# Substitutions in a minibinder against an Alcaligenaceae thioesterase domain-containing protein

The target was a thioesterase domain-containing protein from Alcaligenaceae.

Target sequence: MVALPTRFNERQSLMNSSHLVPDGFAPIFMVEPFTTMIGPIYSKPDGANLFRLGFRVSQEHLNIERVVHGGMLSTVADQAIGVNVAHANNQTNDVLTMHLSVDFISPAVLGDWVEASVSLSKVSGRVRFGNCELRVGDRLVLKASAIFAARVHKDR

Starting binder sequence: MKEPKLIKKERVIAKTKSGKEVEVIAEVYKVGEHEAAKFKSLDGKPLNHSIPYFEGDKLKATIFQ

In silico complex, binder last:
């Protein structure tokens, strides 16, 4: 399930544009049209066996009020929790969102760097639980909780 | 719409979840306006469950087994 796109034109030139993307973040490989359209989305390690996601707000992310669309923030929350749930417990599983609850706390605007940090509640069995917060710097933008259905696949 | 195009391969250091370092192959693709990497073990098996990151200028990955 998880294909994690990374963008490289020239390793040095693209990777060294650090003022556009904070240190350590690499683009997630994205093969589907929706995530390609909203991306790039970036990832990096966030402690033991967790991954932080991030994105730079661009014009395409804005709603009519010129703040980041709630659907974009919700999508990033869903992906952040899902990636972490899918990779928990030393096995990778296909996961599907069963429930996403989102509290929109404050807006994000053009040029903001939005980071999603994740915590996991239950990552065993077929039904898995996680939470995330989206922040711009220290400012809380969004809180989310999600429930995923997991399929355990043996070597096929 | 946009086909990924393989543009280079390189050996990179990846970490397993237990913290063990292993050498893997990063295959870098161009996808529309951005680039992405897939990872393979040295014997060519796909590591489809890998998360890329940078340590300084070095591309690395976390892999799950």
């Amino acid at each position: 399930m998880v294909a994690l796109p990374t963008r490289f034109n020239e390793r040095q030139s693209l990777m060294n544009s650090s003022h556009l993307v904070p240190d350590g973040f690499a683009p997630i490989f994205m093969v589907e049209p929706f995530t390609t359209m909203i991306g790039p989305i970036y990832s990096k390690p966030d402690g033991a066996n967790l991954f932080r996601l991030g994105f730079r707000v661009s014009q395409e992310h804005l709603n009519i009020e010129r703040v980041v669309h709630g659907g974009m923030l919700s999508t990033v929350a869903d992906q952040a929790i899902g990636v972490n749930v899918a990779h928990a417990n030393n096995q990778t599983n296909d996961v599907l969102t069963m429930h996403l609850s989102v509290d929109f706390i404050s807006p994000a605007v053009l040029g903001d760097w939005v980071e999603a940090s994740v915590s996991l509640s239950k990552v065993s069995g077929r039904v898995r639980f996680g939470n995330c917060e989206l922040r711009v710097g220290d400012r809380l933008v969004l809180k989310a909780s999600a429930i995923f259905a997991a399929r355990v696949h043996k070597d096929r | 719409m946009k086909e990924p195009k393989l543009i280079k391969k390189e050996r990179v250091i990846a970490k397993t979840k237990s913290g063990k370092e292993v050498e893997v192959i990063a295959e870098v693709y161009k996808v529309g306006e951005h680039e992405a990497a897939k990872f393979k073990s040295l014997d060519g098996k796909p590591l489809n469950h890998s998360i890329p990151y940078f340590e300084g200028d070095k591309l690395k990955a976390t892999i799950f087994q």

All structures and binding effects described here were predicted by computation, and none was measured in an experiment.

Round 1. V31F/F54K ranked lower than the starting design, and the model could not place the variant with confidence. Binder Phe54, on the fourth strand, had packed against target Phe8, Met15, Gly24 and Ala26 and formed a backbone-to-backbone hydrogen bond with Gly24. Binder Val31, on the second strand, had only grazed target Phe29 and Met30. The pair removed an aromatic ring from one site and added one at another, and either change could have been responsible. The starting design remained the parent sequence.

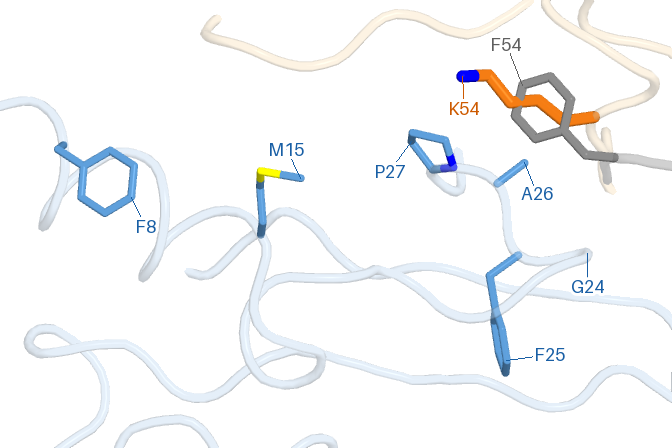
F54K is shown near target Phe8, Met15, Gly24 and Ala26, with the old side chain in gray, the new one in orange and target residues in blue. Only one of the repeated predictions is pictured each time, with dashes for its possible hydrogen bonds; only those that persist from model to model count as bonds in the text.

Round 2. With N48E/F64M/Q65I, the modelled interface deteriorated. All three positions lay in binder loops, where Asn48 had no stable contact, Gln65 brushed target Asn90, and Phe64 rested against target Phe51 and His87. Replacing that ring with flexible methionine disturbed the most substantial of these contacts, but no reliable binding arrangement emerged to confirm the cause. The parent sequence was kept.

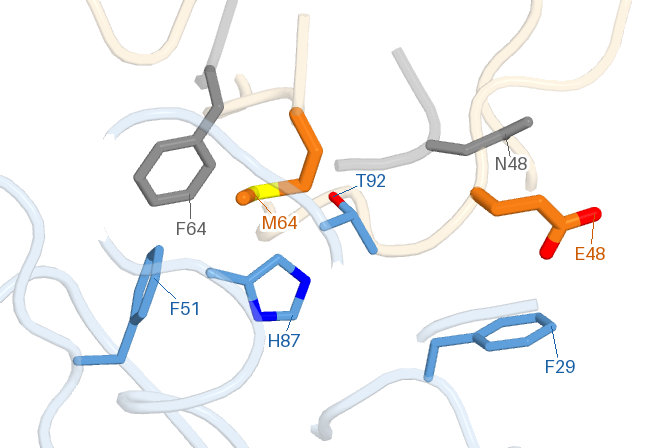
F64M and N48E are shown with target Phe29, Phe51, His87 and Thr92.

Round 3. K17S/F64L was less likely to bind, by the model, and was set aside. Binder Lys17 had reached from a loop to lie against target Asn49 and Asn90 and hydrogen-bond to the backbone of target His87. Serine is probably too short to do the same, while leucine at binder position 64 offered less surface than phenylalanine. The variant's placement was uncertain, so these explanations remained inferences.

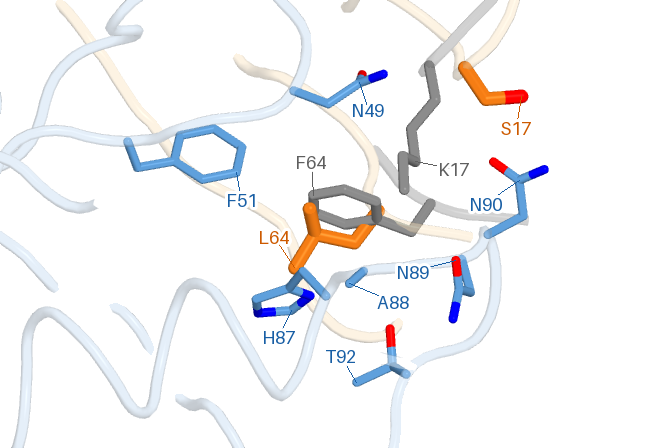
F64L and K17S are overlaid on the parent sequence's pose, near target Asn49, Phe51, His87 and Asn90.

Round 4. The combination K17S/A36M/D57T was expected to hurt, and the parent sequence stayed as it was. No dependable complex was predicted. Binder Lys17 was shortened again, and Ala36, which sat against target Phe29 from the third strand, became a much longer residue that may not have fitted. Binder Asp57, in a loop, had made only glancing contact with target Asn16.

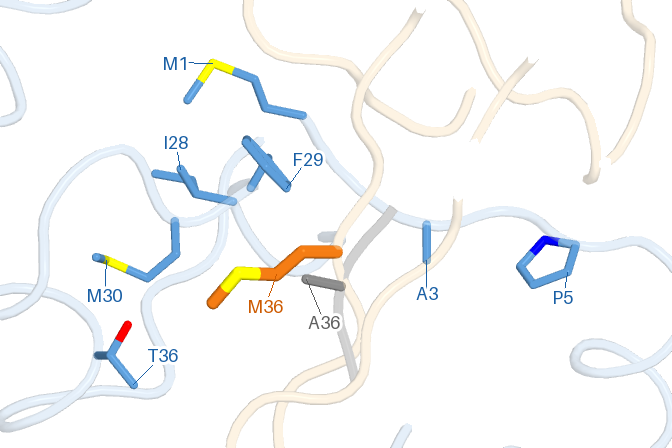
A36M is shown with target Ile28, Phe29, Met30 and Thr36.

Round 5. H49S/P52Y was expected to be a weaker binder and was dropped. Binder His49 had leaned on target His87 from a loop. Binder Pro52, on the fourth strand, had packed on target Ala26 while its backbone hydrogen-bonded to target Ser43. Tyrosine is far bulkier than proline and constrains the backbone less, which may have upset this fit, although the model settled on no clear pose.

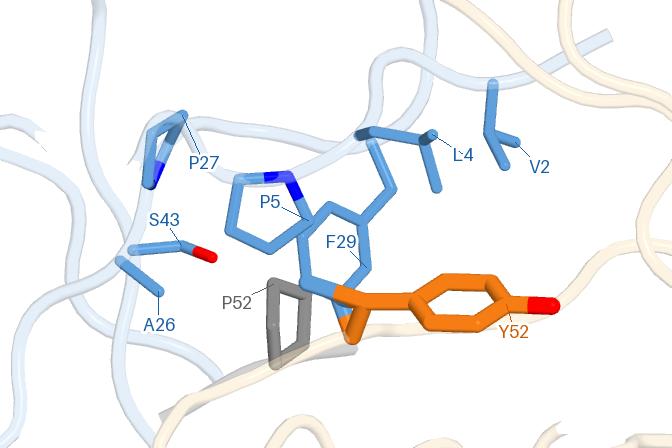
P52Y is shown with target Ala26, Pro27, Phe29 and Ser43.

Round 6. K17R/H34Y/F54K ranked far higher and became the parent sequence. The binder shifted on the target. Its Arg17 preserved the lysine's contacts with target Asn49, Asn90 and the His87 backbone, as suits another long hydrogen-bond donor. On the third strand, Tyr34 packed against target Pro27 and Pro40, where histidine had made no lasting contact; aromatic rings often stack well on proline. Binder Lys54 gave up target Phe8, Met15 and Ala26 but retained the packing and backbone hydrogen bond with Gly24. Since F54K had also appeared in round 1, its effect apparently depended on its companions, and no single substitution could be credited.

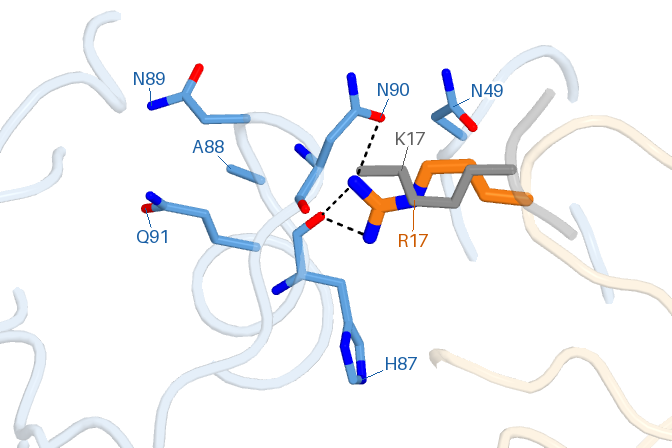
K17R is shown with target Asn49, His87, Ala88 and Asn90.

Round 7. A37M/I51E made the modelled interface deteriorate sharply, and it was not kept. Binder Ile51, on the fourth strand, had packed against target Phe51 and His87. Glutamate put a charge into this largely nonpolar contact, where shedding its water would probably be costly. Binder Ala37 had scarcely reached target Phe29, but methionine might have crowded its neighbours. Without a trustworthy pose, neither idea could be checked.

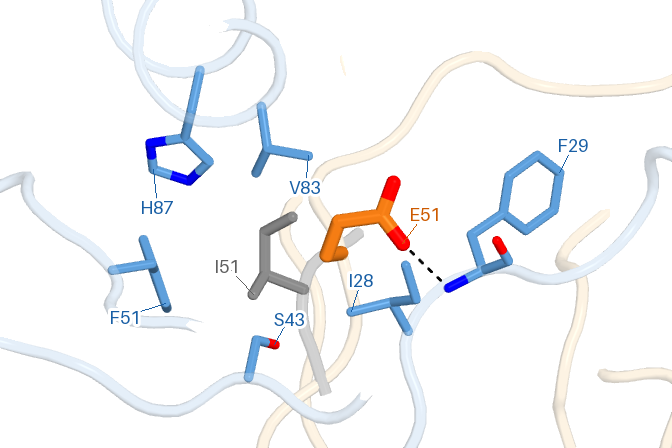
I51E is shown with target Ile28, Phe51, Val83 and His87.

Round 8. By the model, V31G/F64L was much less likely to bind, so the parent sequence stood. Binder Gly31 lost the valine's light touch on target Phe29, and binder Pro4 also lost its packing on that ring. Binder Leu64 still met target His87 but no longer target Phe51. Packing thus thinned at both sites with nothing gained in return, and glycine may also have loosened the second strand.

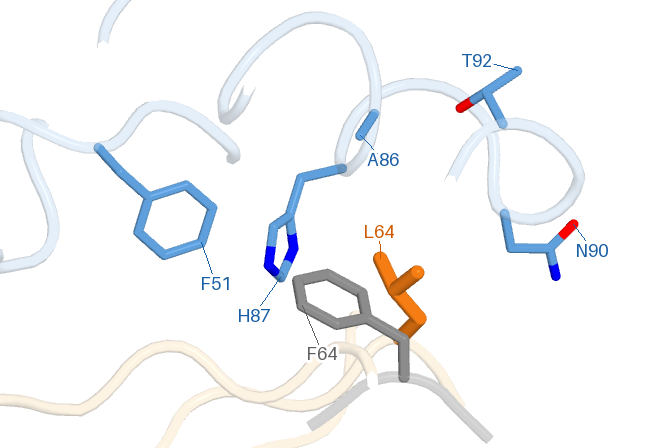
F64L is shown with target Phe51, Ala86, His87 and Asn90.

Round 9. E35M/A37V/Y53N ranked far lower and was discarded. Binder Tyr53, on the fourth strand, had lain against target Lys44 and Pro45, whose hydrocarbon portions suit a broad ring. Asparagine would cover much less of them. Binder Glu35 and Ala37 had been only marginally in contact with target Pro27 and Phe29, respectively. The lost ring was therefore a plausible cause, though the variant could not be positioned reliably.

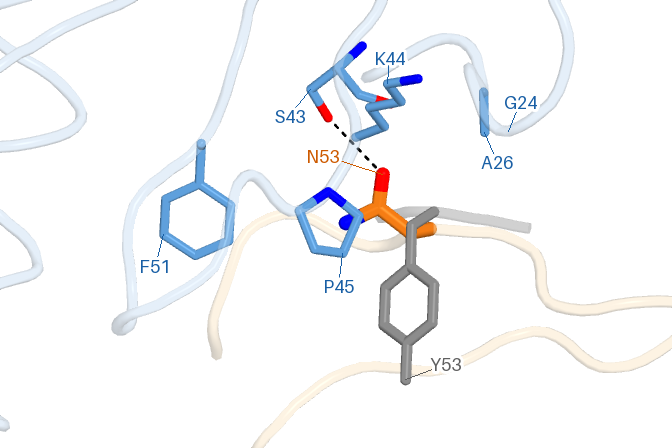
Y53N is shown with target Ser43, Lys44, Pro45 and Phe51.

Round 10. K38E/K54Y was expected to be a much weaker binder and was not carried forward. The contacts did not explain this. Binder Glu38, on the third strand, still packed on target Phe29, and binder Tyr54 kept the interactions with target Gly24 while adding Ala26. The pair did make the binder considerably more negative, but whether that mattered was unclear.

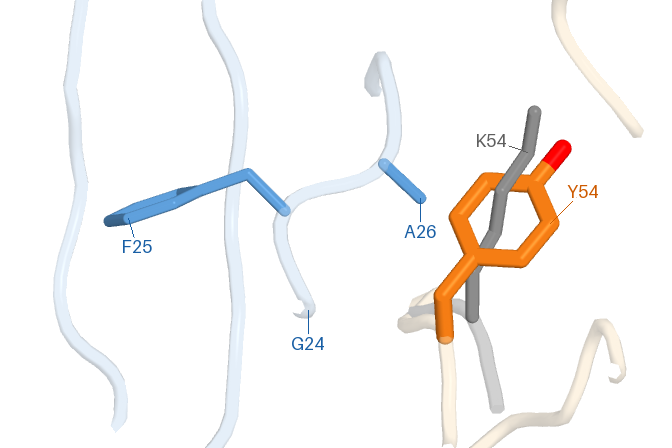
K54Y is shown with target Gly24, Phe25 and Ala26.

Round 11. Y29V/E35W was expected to hurt greatly, leaving the parent sequence in place. Binder Tyr29, on the second strand, had packed against target Phe29, and valine may have been too small to replace it. Tryptophan added considerable bulk at binder position 35, which had only skimmed target Pro27. The predicted arrangement was too uncertain to separate these effects.

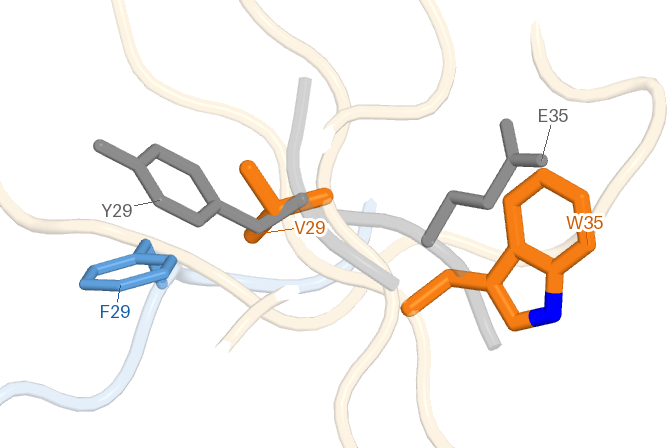
Y29V and E35W are overlaid on the parent sequence's pose beside target Phe29.

Round 12. For A36Y/K54N, the modelled interface deteriorated severely, and the pair was rejected. No convincing pose was found. Binder Ala36 had fitted against target Pro27 and Phe29, and tyrosine, like methionine in round 4, may have needed more room than was available. Asparagine at binder position 54 could in principle have kept the backbone hydrogen bond to target Gly24, so its contribution was harder to judge.

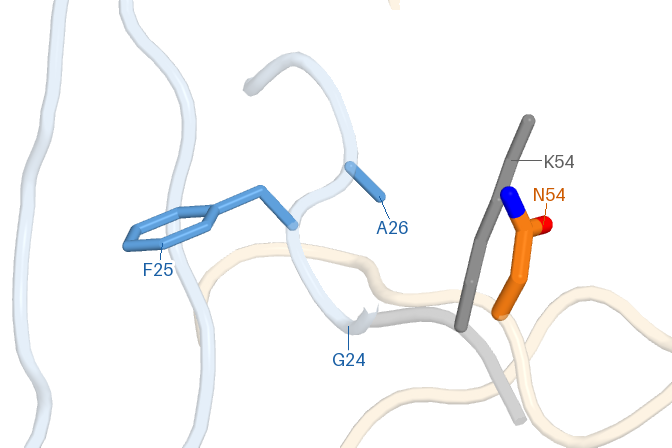
K54N is overlaid on the parent sequence's pose, near target Gly24, Phe25 and Ala26.

Round 13. E33R/P52S ranked far below the parent sequence and was dropped, with no well-defined complex predicted. Binder Glu33 sat in a loop without a persistent target contact. Binder Pro52, however, had nestled against target Ala26 and Ile28 and hydrogen-bonded through its backbone to Ser43. With small serine here and large tyrosine in round 5, size alone seemed an unlikely explanation, and proline's rigid shape may have mattered.

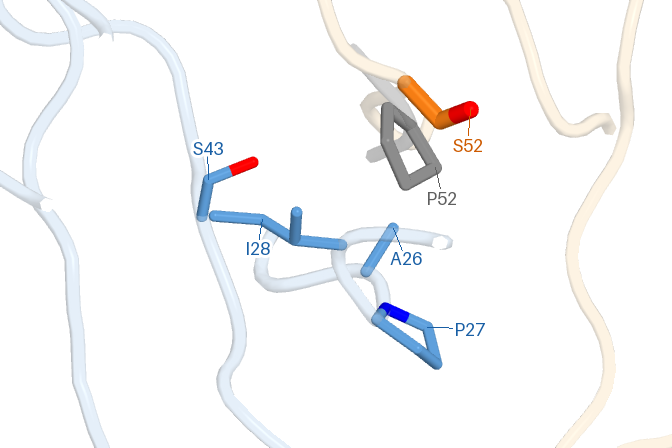
P52S is shown with target Ala26, Pro27, Ile28 and Ser43.

Round 14. With H49N/F64N, the modelled interface improved, and this variant became the parent sequence. Binder His49 had packed on target His87 and Thr92 and hydrogen-bonded to Asp94. Its replacement kept a backbone hydrogen bond to His87, but packed on Ala86 and bonded to the Thr92 backbone instead. Binder Asn64 left target Phe51, packed on His87 and Asn90, and hydrogen-bonded to the backbone of Ala86 and Asn89. Small amides seemed well suited to this exposed main chain, offering bonds that methionine or leucine side chains could not. Elsewhere, binder Arg17 gained a hydrogen bond to the target Ala88 backbone, and binder Thr62 gained packing on target His87.

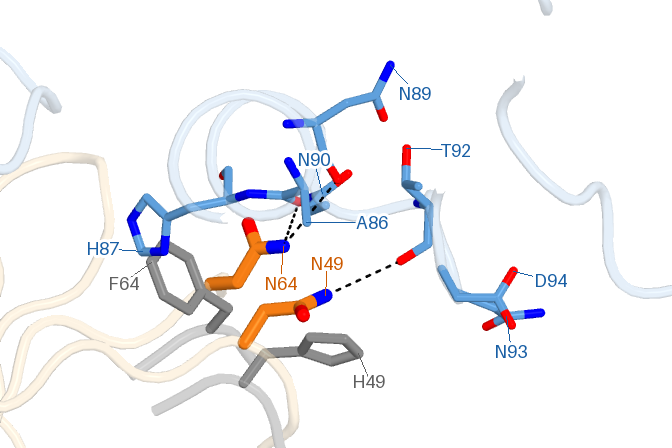
H49N and F64N are shown with target Ala86, His87, Asn89, Asn90, Thr92 and Asp94.

Round 15. P52M/N64H was far less likely to bind, by the model, and was not adopted. It removed the binder proline beside target Ala26 and Ile28, together with the asparagine that had bonded to the backbone of target Ala86 and Asn89. Histidine can also donate hydrogen bonds, but its ring has a different reach and geometry. The variant's position was unresolved, and either loss might have sufficed.

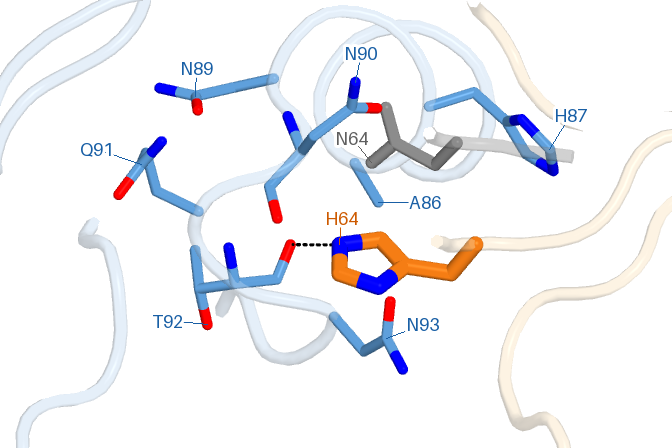
N64H is shown with target Ala86, His87, Asn89 and Asn90.

Round 16. I51M/T62R was expected to be a stronger binder and replaced the parent sequence. Binder Met51 kept the isoleucine's packing on target Phe51 and Val83 and exchanged His87 for Ile28, remaining nonpolar, unlike the glutamate of round 7. On the fifth strand, binder Thr62 had touched target Phe51 and His87. Arginine packed on target Phe51 and Pro45 and hydrogen-bonded to the backbone of Gly47 and Ala48, presumably because its length brought that loop within reach. The two contributions were not separated.

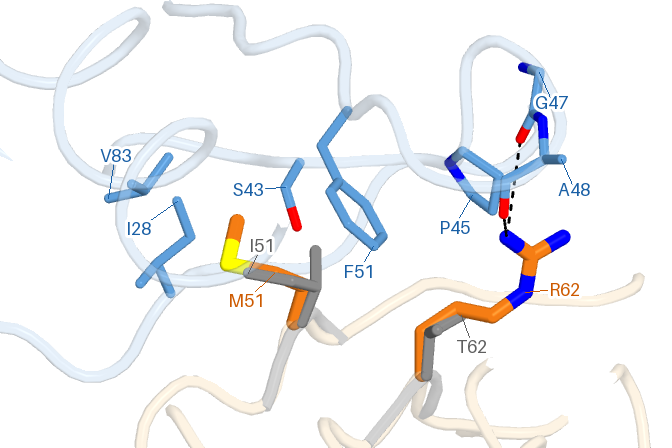
I51M and T62R are shown with target Ile28, Pro45, Gly47, Ala48, Phe51 and Val83.

The best design overall came from round 16 and carried K17R/H34Y/H49N/I51M/F54K/T62R/F64N. It ranked far higher than the starting design, and its interface was predicted with confidence.

Final binder sequence: MKEPKLIKKERVIAKTRSGKEVEVIAEVYKVGEYEAAKFKSLDGKPLNNSMPYKEGDKLKARINQ

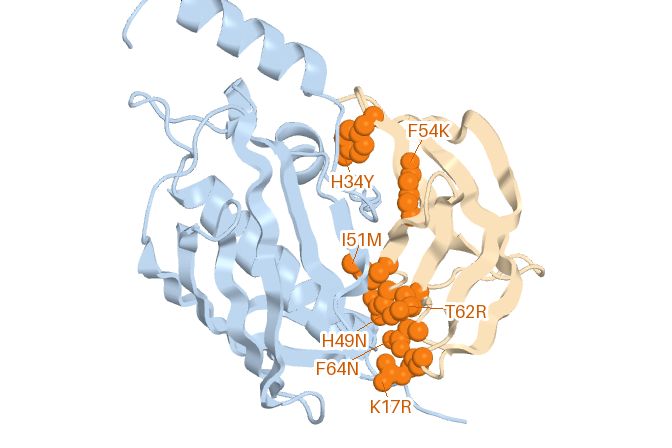
The whole final complex is shown with the target in pale blue, the binder in pale orange and the side chains that differ from the start as orange spheres.

For this target, the predictions favored close nonpolar packing bordered by hydrogen bonds to the target's backbone, although every substitution was tested in combination with others. Along the binder's fourth strand, they favored hydrophobic Met51 against target Ile28, Phe51 and Val83, rigid Pro52 against target Ala26 and Ile28, and aromatic Tyr53 against target Lys44 and Pro45. Binder Lys54 held target Gly24 through a backbone hydrogen bond. Target Phe29 was covered by binder Pro4, Tyr29, Val31, the small Ala36 and Lys38, while the ring of binder Tyr34 met target Pro27 and Pro40.

At the polar edges, the model favored long donors, with binder Arg17 reaching the backbone of target His87 and Ala88, and binder Arg62 that of target Gly47 and Ala48. Compact amides were preferred at binder positions 49 and 64, facing the target stretch from Ala86 to Thr92.

The lower-ranked combinations suggested avoiding serine at binder position 17, bulk at 36, a negative charge at 51, replacement of Pro52, and loss of the rings at 29 and 53. Larger residues at the lightly contacting binder positions 31, 35 and 37 also appeared only in variants predicted to bind more weakly.